# Designing a nanobody against a DUF4926 protein

An arginine, two places along a strand from an oppositely charged glutamate, marks the site on the target, a DUF4926 domain-containing protein from Planctomycetaceae.

Target sequence: MGKKASSTIKAGSNIQVKEGICVPEFPEISCEGWTGMVVEVRGKKVSERTYILEWDDETEQKMPAAYKSQCEEQGLFFKMACLPGDALTLLEG

Starting nanobody sequence: QLQLVESGGGLVQAGGSMRLSCAASRNINFDEMGWHRQAPGKQRELVAKIDDDETDYADSVKGRFTISRDNTKNTVYLQMNSLKVEDTAVYYCAAFSEDESLFYWGQGTQVTVSS

Structure prediction before any mutation:
């Protein structure tokens, strides 16, 4: 087995959101630099995969209050989100 | 505004059964619906999901829990049999709309299994 481990995002992976990314629910709200863990991978093809994330406590503490209240108004749980793979950086630490 | 509304939770003795229901407050044809749970001190985990007629279960509940949903794909059920104390958790309904690219969550319902 000489194959190098790739940056494959899977359930249990720790991630950080890339620069310039906004939450898909509220495009005016930046989630750049937010960190969390992947709880579910959706989609069979890599190019079509999306990732259900649970934000960590540090991210939750710095979330704008408006984001939390808007999530609750829309029936969304502010501690979880769904983002495409090209929005995420795998954290291998 | 859309809400997922859970019902059916509560207290049950070990070995017993309980049925959870979850309905959307307005009609959306969800592509996937499911149940997650979070026990004290643990991370939220997938319990069961249904996409079309394909089902998937956590290993810990296989053979004991059955997920189903109605023909309108707006209401999902979880039949929980042979309940164990380890099944004690808050159970969250979840639903995904591909057209909206949104994943909706209920507020959760407590299931407590006593010995």
């Amino acid at each position: 087995m000489g194959k190098k481990a790739s940056s494959t995002i899977k359930a249990g992976s720790n991630i950080q959101v890339k620069e310039g990314i906004c939450v898909p629910e509220f495009p005016e709200i930046s989630c750049e630099g937010w960190t969390g863990m992947v709880v579910e991978v959706r989609g069979k093809k890599v190019s079509e995969r999306t990732y259900i994330l649970e934000w960590d406590d540090e991210t939750e503490q710095k979330m704008p209050a408006a984001y939390k209240s808007q999530c609750e108004e829309q029936g969304l749980f502010f501690k979880m989100a769904c983002l495409p793979g090209d929005a995420l950086t795998l954290l291998e630490g | 505004q859309l809400q997922l509304v859970e019902s059916g939770g509560g207290l049950v003795q070990a070995g017993g059964s309980m049925r959870l229901s979850c309905a959307a407050s307005r009609n959306i044809n969800f592509d996937e619906m499911g149940w997650h749970r979070q026990a004290p001190g643990k991370q939220r985990e997938l319990v069961a999901k249904i996409d079309d007629d394909e089902t998937d279960y956590a290993d810990s509940v296989k053979g004991r829990f059955t997920i189903s949903r109605d023909n309108t794909k707006n209401t999902v059920y979880l039949q929980m049999n042979s309940l164990k104390v380890e099944d004690t958790a808050v159970y969250y309904c979840a639903a995904f709309s591909e057209d909206e690219s949104l994943f909706y969550w209920g507020q959760g319902t407590q299931v407590t299994v006593s010995s």

All structures and binding effects here are a model's presumably reasonable guesses, and none is measured. Numbering runs sequentially along each chain, without an antibody scheme. Every change is made to the best nanobody so far, called the working design. Initially this is the starting sequence, which has no reliable predicted placement on the target.

## Design 1: F96D, F103Y, Y104H

Problem: Is any binding penalty predicted from F96D, F103Y and Y104H in CDR3?

Solution: Yes, a penalty is predicted. The loop becomes more polar, but neither version docks reliably, so contacts cannot explain the loss.

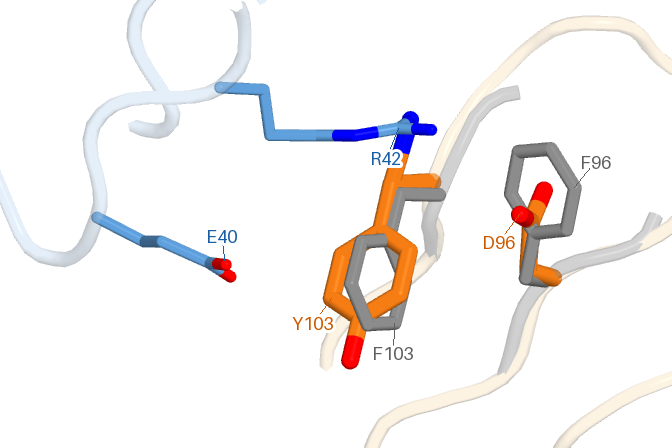
F103Y and F96D with the old binder laid onto the new pose: old side chains gray, new ones orange, and target E40 and R42 blue. Here and below, any dashes link polar atoms that lie close in one sampled model; the discussion ignores those that don't recur across predictions.

## Design 2: D31P, E100M

Problem: Is the modelled effect of D31P and E100M on affinity positive, negative or null?

Solution: Negative, in the model. CDR1 and CDR3 each lose an acid, and proline restricts the CDR1 backbone, yet the placement stays uncertain.

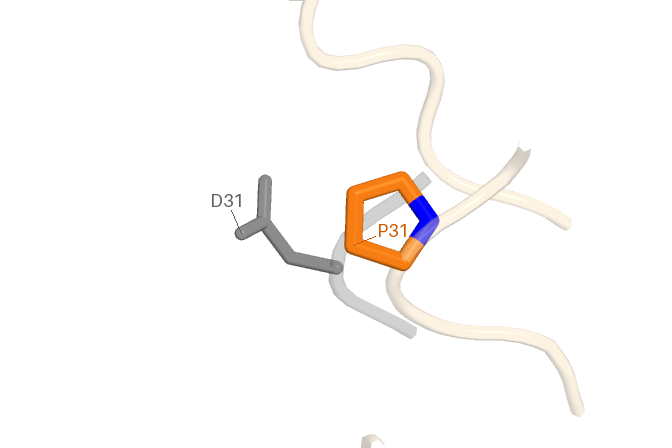
D31P, with no target residue close enough to draw.

## Design 3: E32H, K49H, L102S

Problem: Should the E32H, K49H, L102S variant be expected to bind better or worse than the working design?

Solution: Worse, by prediction. Histidines replace charges in CDR1 and CDR2, and CDR3 loses a hydrophobic side chain. No dependable pose shows which matters.

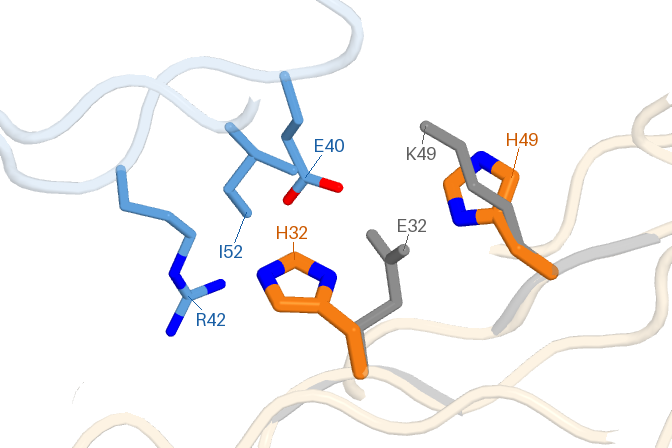
E32H and K49H, old binder overlaid on the new pose, with target E40, R42 and I52.

## Design 4: D31P, D99G

Problem: Do D31P and D99G improve predicted binding?

Solution: No, predicted binding weakens. Proline tends to stiffen CDR1 and glycine to loosen CDR3, and the complex remains undefined.

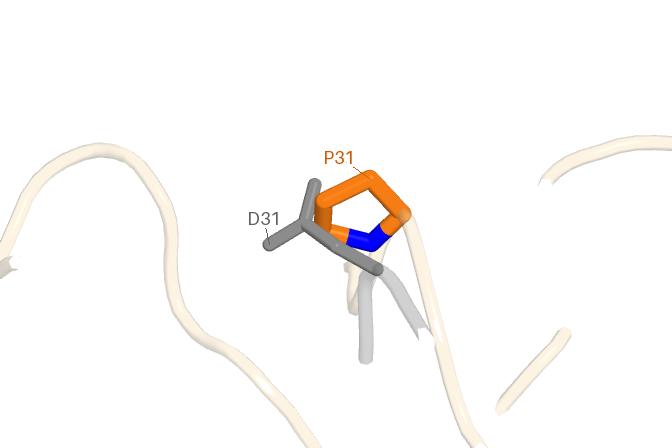
D31P, with no target residue within drawing range.

## Design 5: F96Y, L102E, F103W

Problem: Predict how F96Y, L102E and F103W affect complex formation.

Solution: It is predicted to be disfavoured. CDR3 gains larger aromatics and an acid, with no trustworthy contacts to interpret.

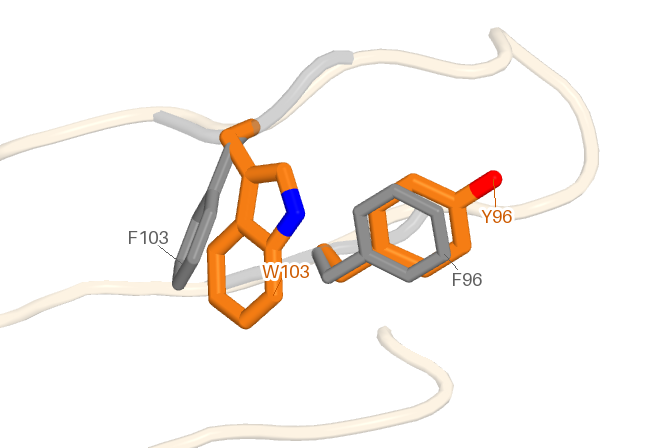
F103W and F96Y, old binder overlaid on the new pose, with no target residue near enough to draw.

## Design 6: E32Y, F96P, Y104V

Problem: Is any binding penalty expected from E32Y, F96P and Y104V?

Solution: Yes, one is expected. CDR1 gains an aromatic ring while CDR3 loses two, and the binder still finds no settled position.

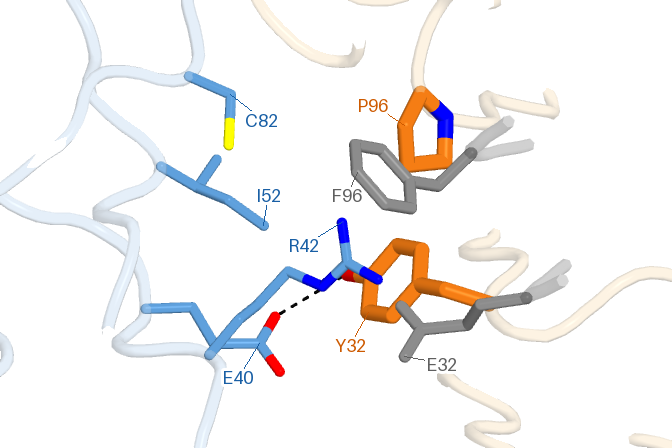
E32Y and F96P with target E40, R42, I52 and C82.

## Design 7: E32H, K49Y, Y104Q

Problem: Is the computed effect of E32H, K49Y and Y104Q positive, negative or null?

Solution: The computed effect is negative. Rings replace charges in CDR1 and CDR2, and an amide replaces a CDR3 ring. The structural cause is unknown.

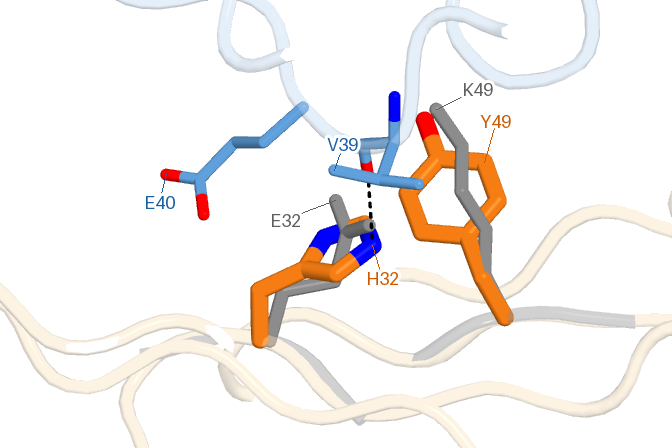
E32H and K49Y, old binder overlaid on the new pose, with target V39 and E40.

## Design 8: E32L, D53G, F96L

Problem: Is the E32L, D53G, F96L variant predicted to bind better or worse than the working design?

Solution: Neither; the prediction is about the same. Leucines in CDR1 and CDR3 plus glycine in CDR2 leave the pose unresolved and are not kept.

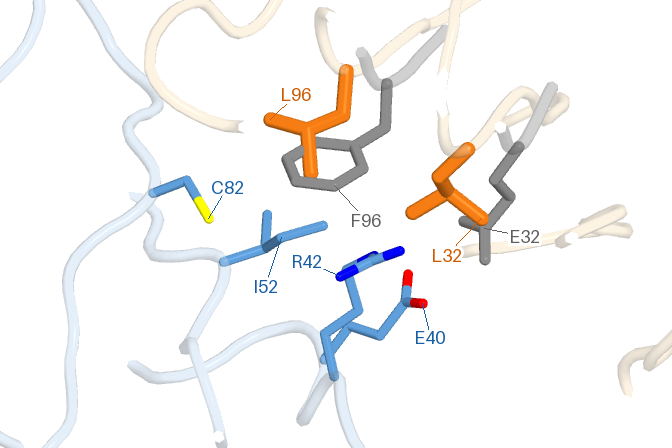
E32L and F96L with target E40, R42, I52 and C82.

## Design 9: D99G, E100M

Problem: Do D99G and E100M strengthen modelled binding?

Solution: No, modelled binding falls. Removing these adjacent CDR3 acids is not enough to define an interface.

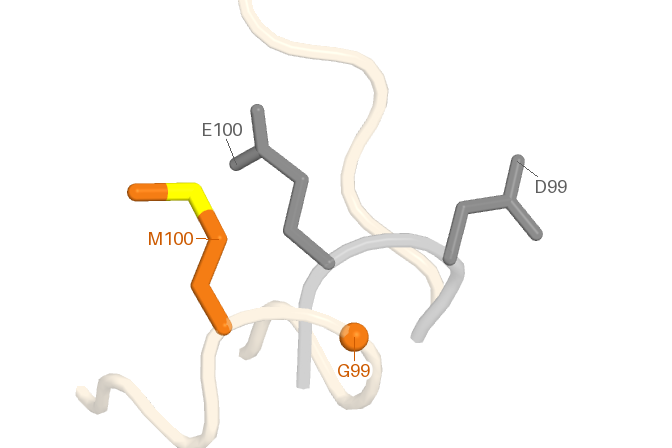
E100M and D99G, with no target residue close enough to show.

## Design 10: E32Q, K49Y

Problem: Predict the effect of E32Q and K49Y on complex formation.

Solution: The complex is predicted to form less readily. A CDR1 acid and a CDR2 base both become neutral, and docking remains ambiguous.

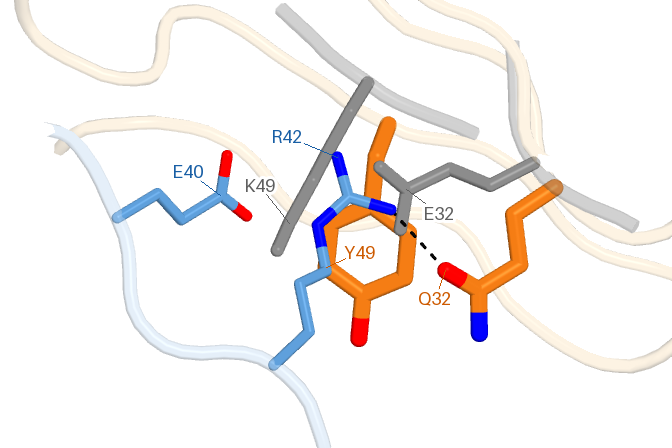
E32Q and K49Y with target E40 and R42.

## Design 11: F96V, F103Y

Problem: Do F96V and F103Y carry a predicted binding penalty?

Solution: Yes, the model predicts one. One CDR3 phenylalanine shrinks to valine and the other gains a hydroxyl, but their partners cannot be assigned.

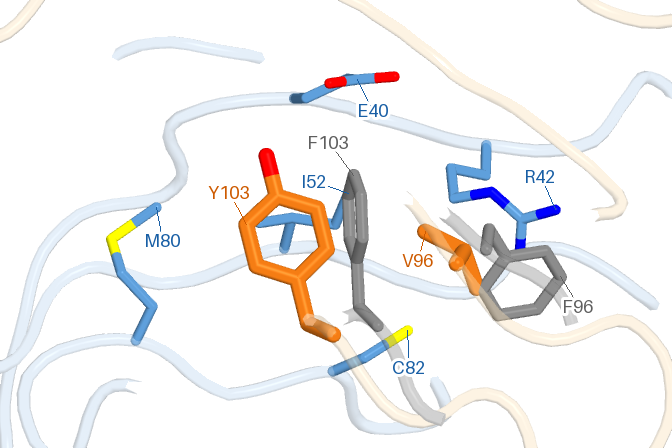
F103Y and F96V with target E40, R42, I52, M80 and C82.

## Design 12: E32N, K49R, F96W

Problem: Is the expected effect of E32N, K49R and F96W positive, negative or null?

Solution: It is expected to be negative. CDR1 loses a charge, CDR2 keeps one and CDR3 gains bulk, without a convincing pose emerging.

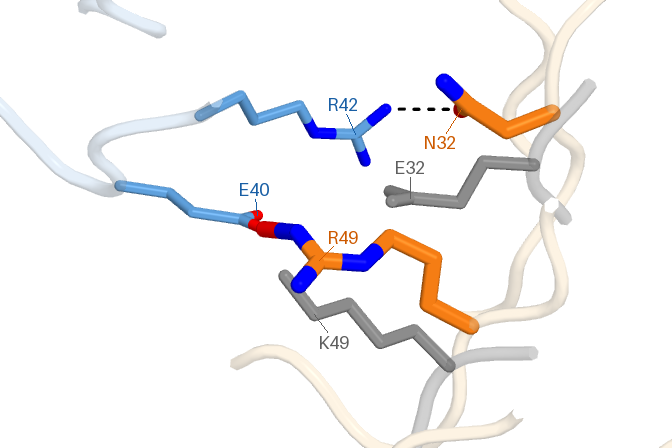
K49R and E32N with target E40 and R42.

## Design 13: F96Y, F103M, Y104L

Problem: In the model, would the F96Y, F103M, Y104L variant bind better or worse than the working design?

Solution: Worse, as modelled. CDR3 gains a hydroxyl at 96 and trades two rings for nonaromatic chains. Its contacts are too uncertain to supply a reason.

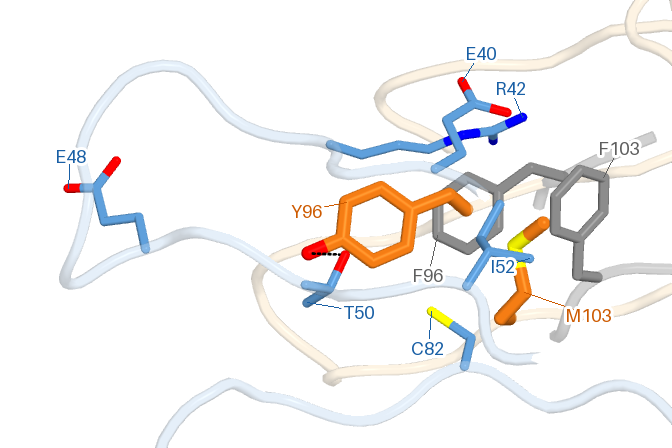
F103M and F96Y with target residues including E40, R42, I52 and C82.

## Design 14: L102H, Y104H

Problem: Do L102H and Y104H raise computed affinity?

Solution: No, computed affinity drops. Two histidines make CDR3 less hydrophobic, and the binder remains unplaced.

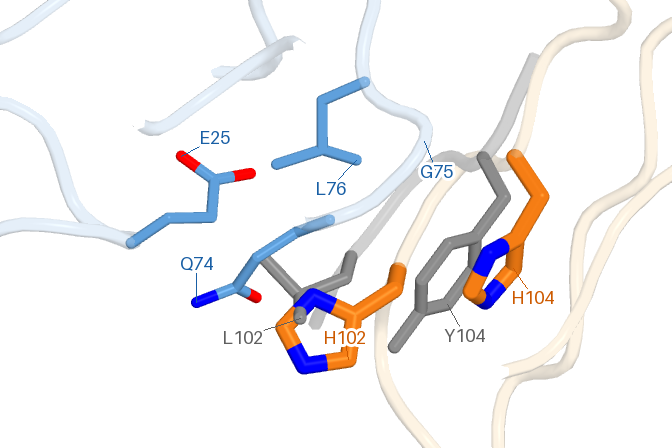
L102H and Y104H with target E25, Q74, G75 and L76.

## Design 15: E32Y, F103N

Problem: Predict what E32Y and F103N do to complex formation.

Solution: They are predicted to hinder it. CDR1 gains a ring and CDR3 swaps one for a small amide, with no clear binding mode. The starting sequence is still the working design.

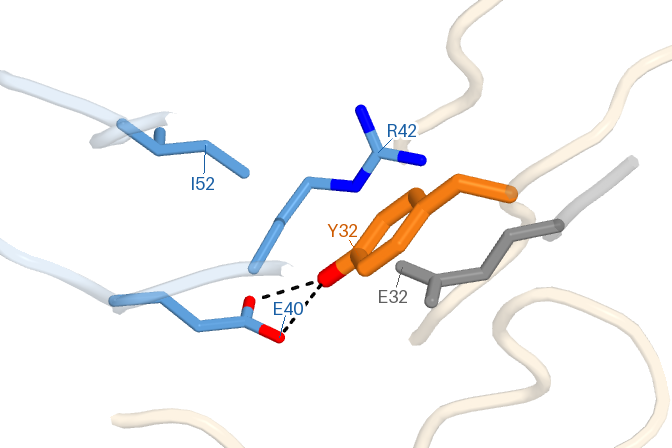
E32Y with target E40, R42 and I52.

## Design 16: E32L, F96L, S97P

Problem: Is any binding penalty predicted from E32L, F96L and S97P?

Solution: None; a large bonus is predicted, and this becomes the working design. A definite pose now appears. In CDR3, binder L96 rests against target R42, I52 and C82, while L32 in CDR1 only grazes target E40, R42 and I52. Leucine plausibly suits the nonpolar side chains and arginine stem of this patch.

Binder P97 makes no lasting target contact. Design 8 has both leucines, with D53G in place of S97P, and gains nothing. Proline may therefore help by shaping CDR3, although D53G could instead be masking a benefit from the leucines.

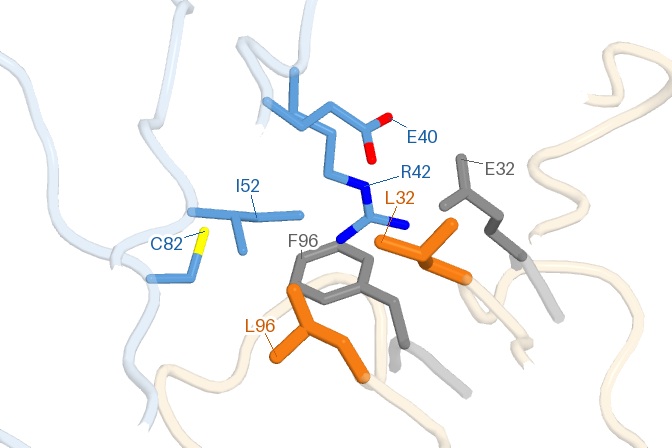
F96L and E32L with target E40, R42, I52 and C82.

## Design 17: E98W, S101Y, F103W

Problem: Is the predicted effect of E98W, S101Y and F103W in CDR3 positive, negative or null?

Solution: Strongly negative, by prediction, so the changes are dropped. Beforehand, binder E98 has no consistent target partner, but binder S101 lies against target P24 and hydrogen-bonds with target E25 and C82. Binder F103 sits on target I52 and M80, and its backbone bonds to that of target F77.

Afterwards the pose is no longer reliable. The larger rings may crowd this close backbone approach, though no single change can be blamed.

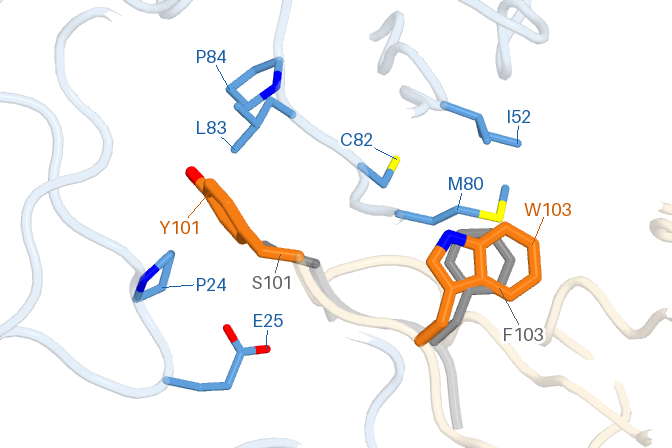
S101Y and F103W with target residues including P24, E25, I52, M80 and C82.

## Design 18: K49Y, S101Y, F103W

Problem: Is the K49Y, S101Y, F103W variant expected to bind better or worse than the working design?

Solution: It is expected to bind far worse and is not kept. In CDR2, binder K49 touches target E40 and forms a salt bridge with it, which tyrosine cannot reproduce. The defined pose disappears again, along with the contacts of binder S101 and F103. Sharing S101Y and F103W with design 17 makes that pair suspect, without clearing K49Y.

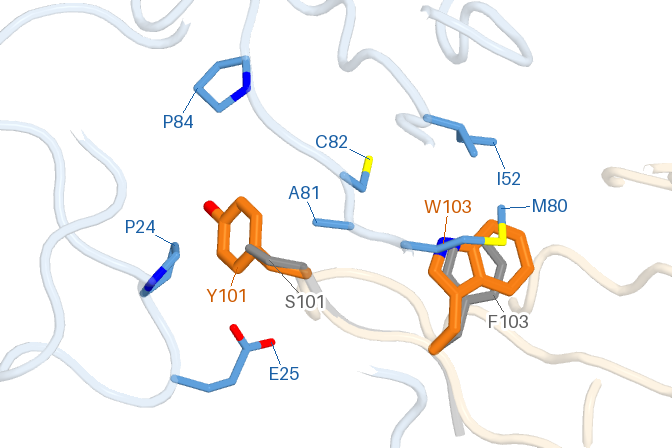
S101Y and F103W with target residues including P24, E25, M80, A81 and C82.

## Design 19: I28V, E100M

Problem: Do I28V and E100M improve predicted binding?

Solution: Yes, predicted binding rises greatly, and both are kept. Binder position 28 in CDR1 makes no persistent target contact as either residue. In CDR3, binder E100 sits near target E25, acid beside acid, whereas M100 packs against that glutamate. Replacing repulsion with packing is the likeliest explanation, though I28V is not tested separately. E100M also appears in the poorer designs 2 and 9, so any benefit seems to depend on an established pose or on the accompanying changes.

Elsewhere, binder R44 gains a salt bridge to target E54 but approaches the like-charged target K79. Binder S101 gains a hydrogen bond to target E25 and loses its side-chain bond to the target C82 backbone. Binder L96 stops packing against target R42 and I52.

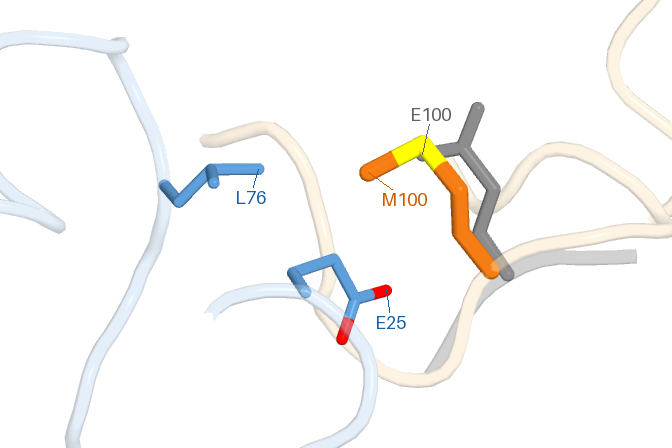
E100M with target E25 and L76.

## The resulting nanobody

Design 19 is the best overall. It carries I28V, E32L, F96L, S97P and E100M, has a confidently modelled interface and is predicted to bind far better than the start.

Final sequence: QLQLVESGGGLVQAGGSMRLSCAASRNVNFDLMGWHRQAPGKQRELVAKIDDDETDYADSVKGRFTISRDNTKNTVYLQMNSLKVEDTAVYYCAALPEDMSLFYWGQGTQVTVSS

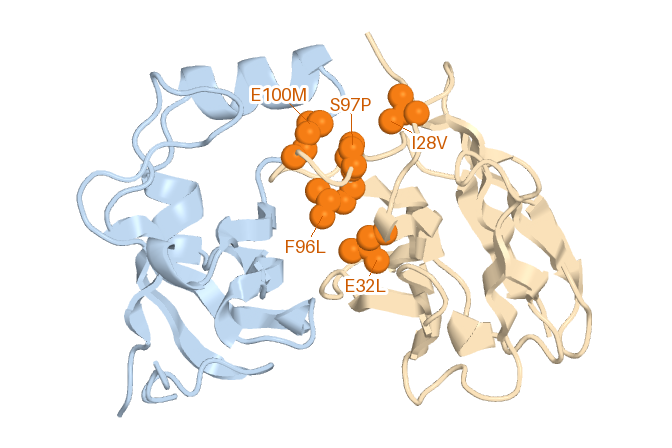
The whole final complex, with the target pale blue, the binder pale orange and side chains that differ from the start as orange spheres.

## What this target wants from a binder

The predictions favour a largely hydrophobic CDR3 held by backbone hydrogen bonds. Around target E25, that means an uncharged M100, a small hydrogen-bonding S101, and an aliphatic L102 that also covers target F26, L76 and A81. Binder F103 covers target I52 and M80, and binder Y104 meets target L76. Leucines at binder 32 and 96 meet target R42 and C82 respectively, and are favoured together with P97.

The framework contributes rings too: binder H36 and W105 meet target M80, and W105 also packs against target F77 and bonds to the target G75 backbone. Complementary charges complete the interface, pairing binder K49, D51 and R44 with target E40, R42 and E54 respectively.

The predictions argue against an acid facing target E25 and against enlarging binder positions 101 and 103 together. Because the changes come in groups, these preferences are firmer for combinations than for any single residue.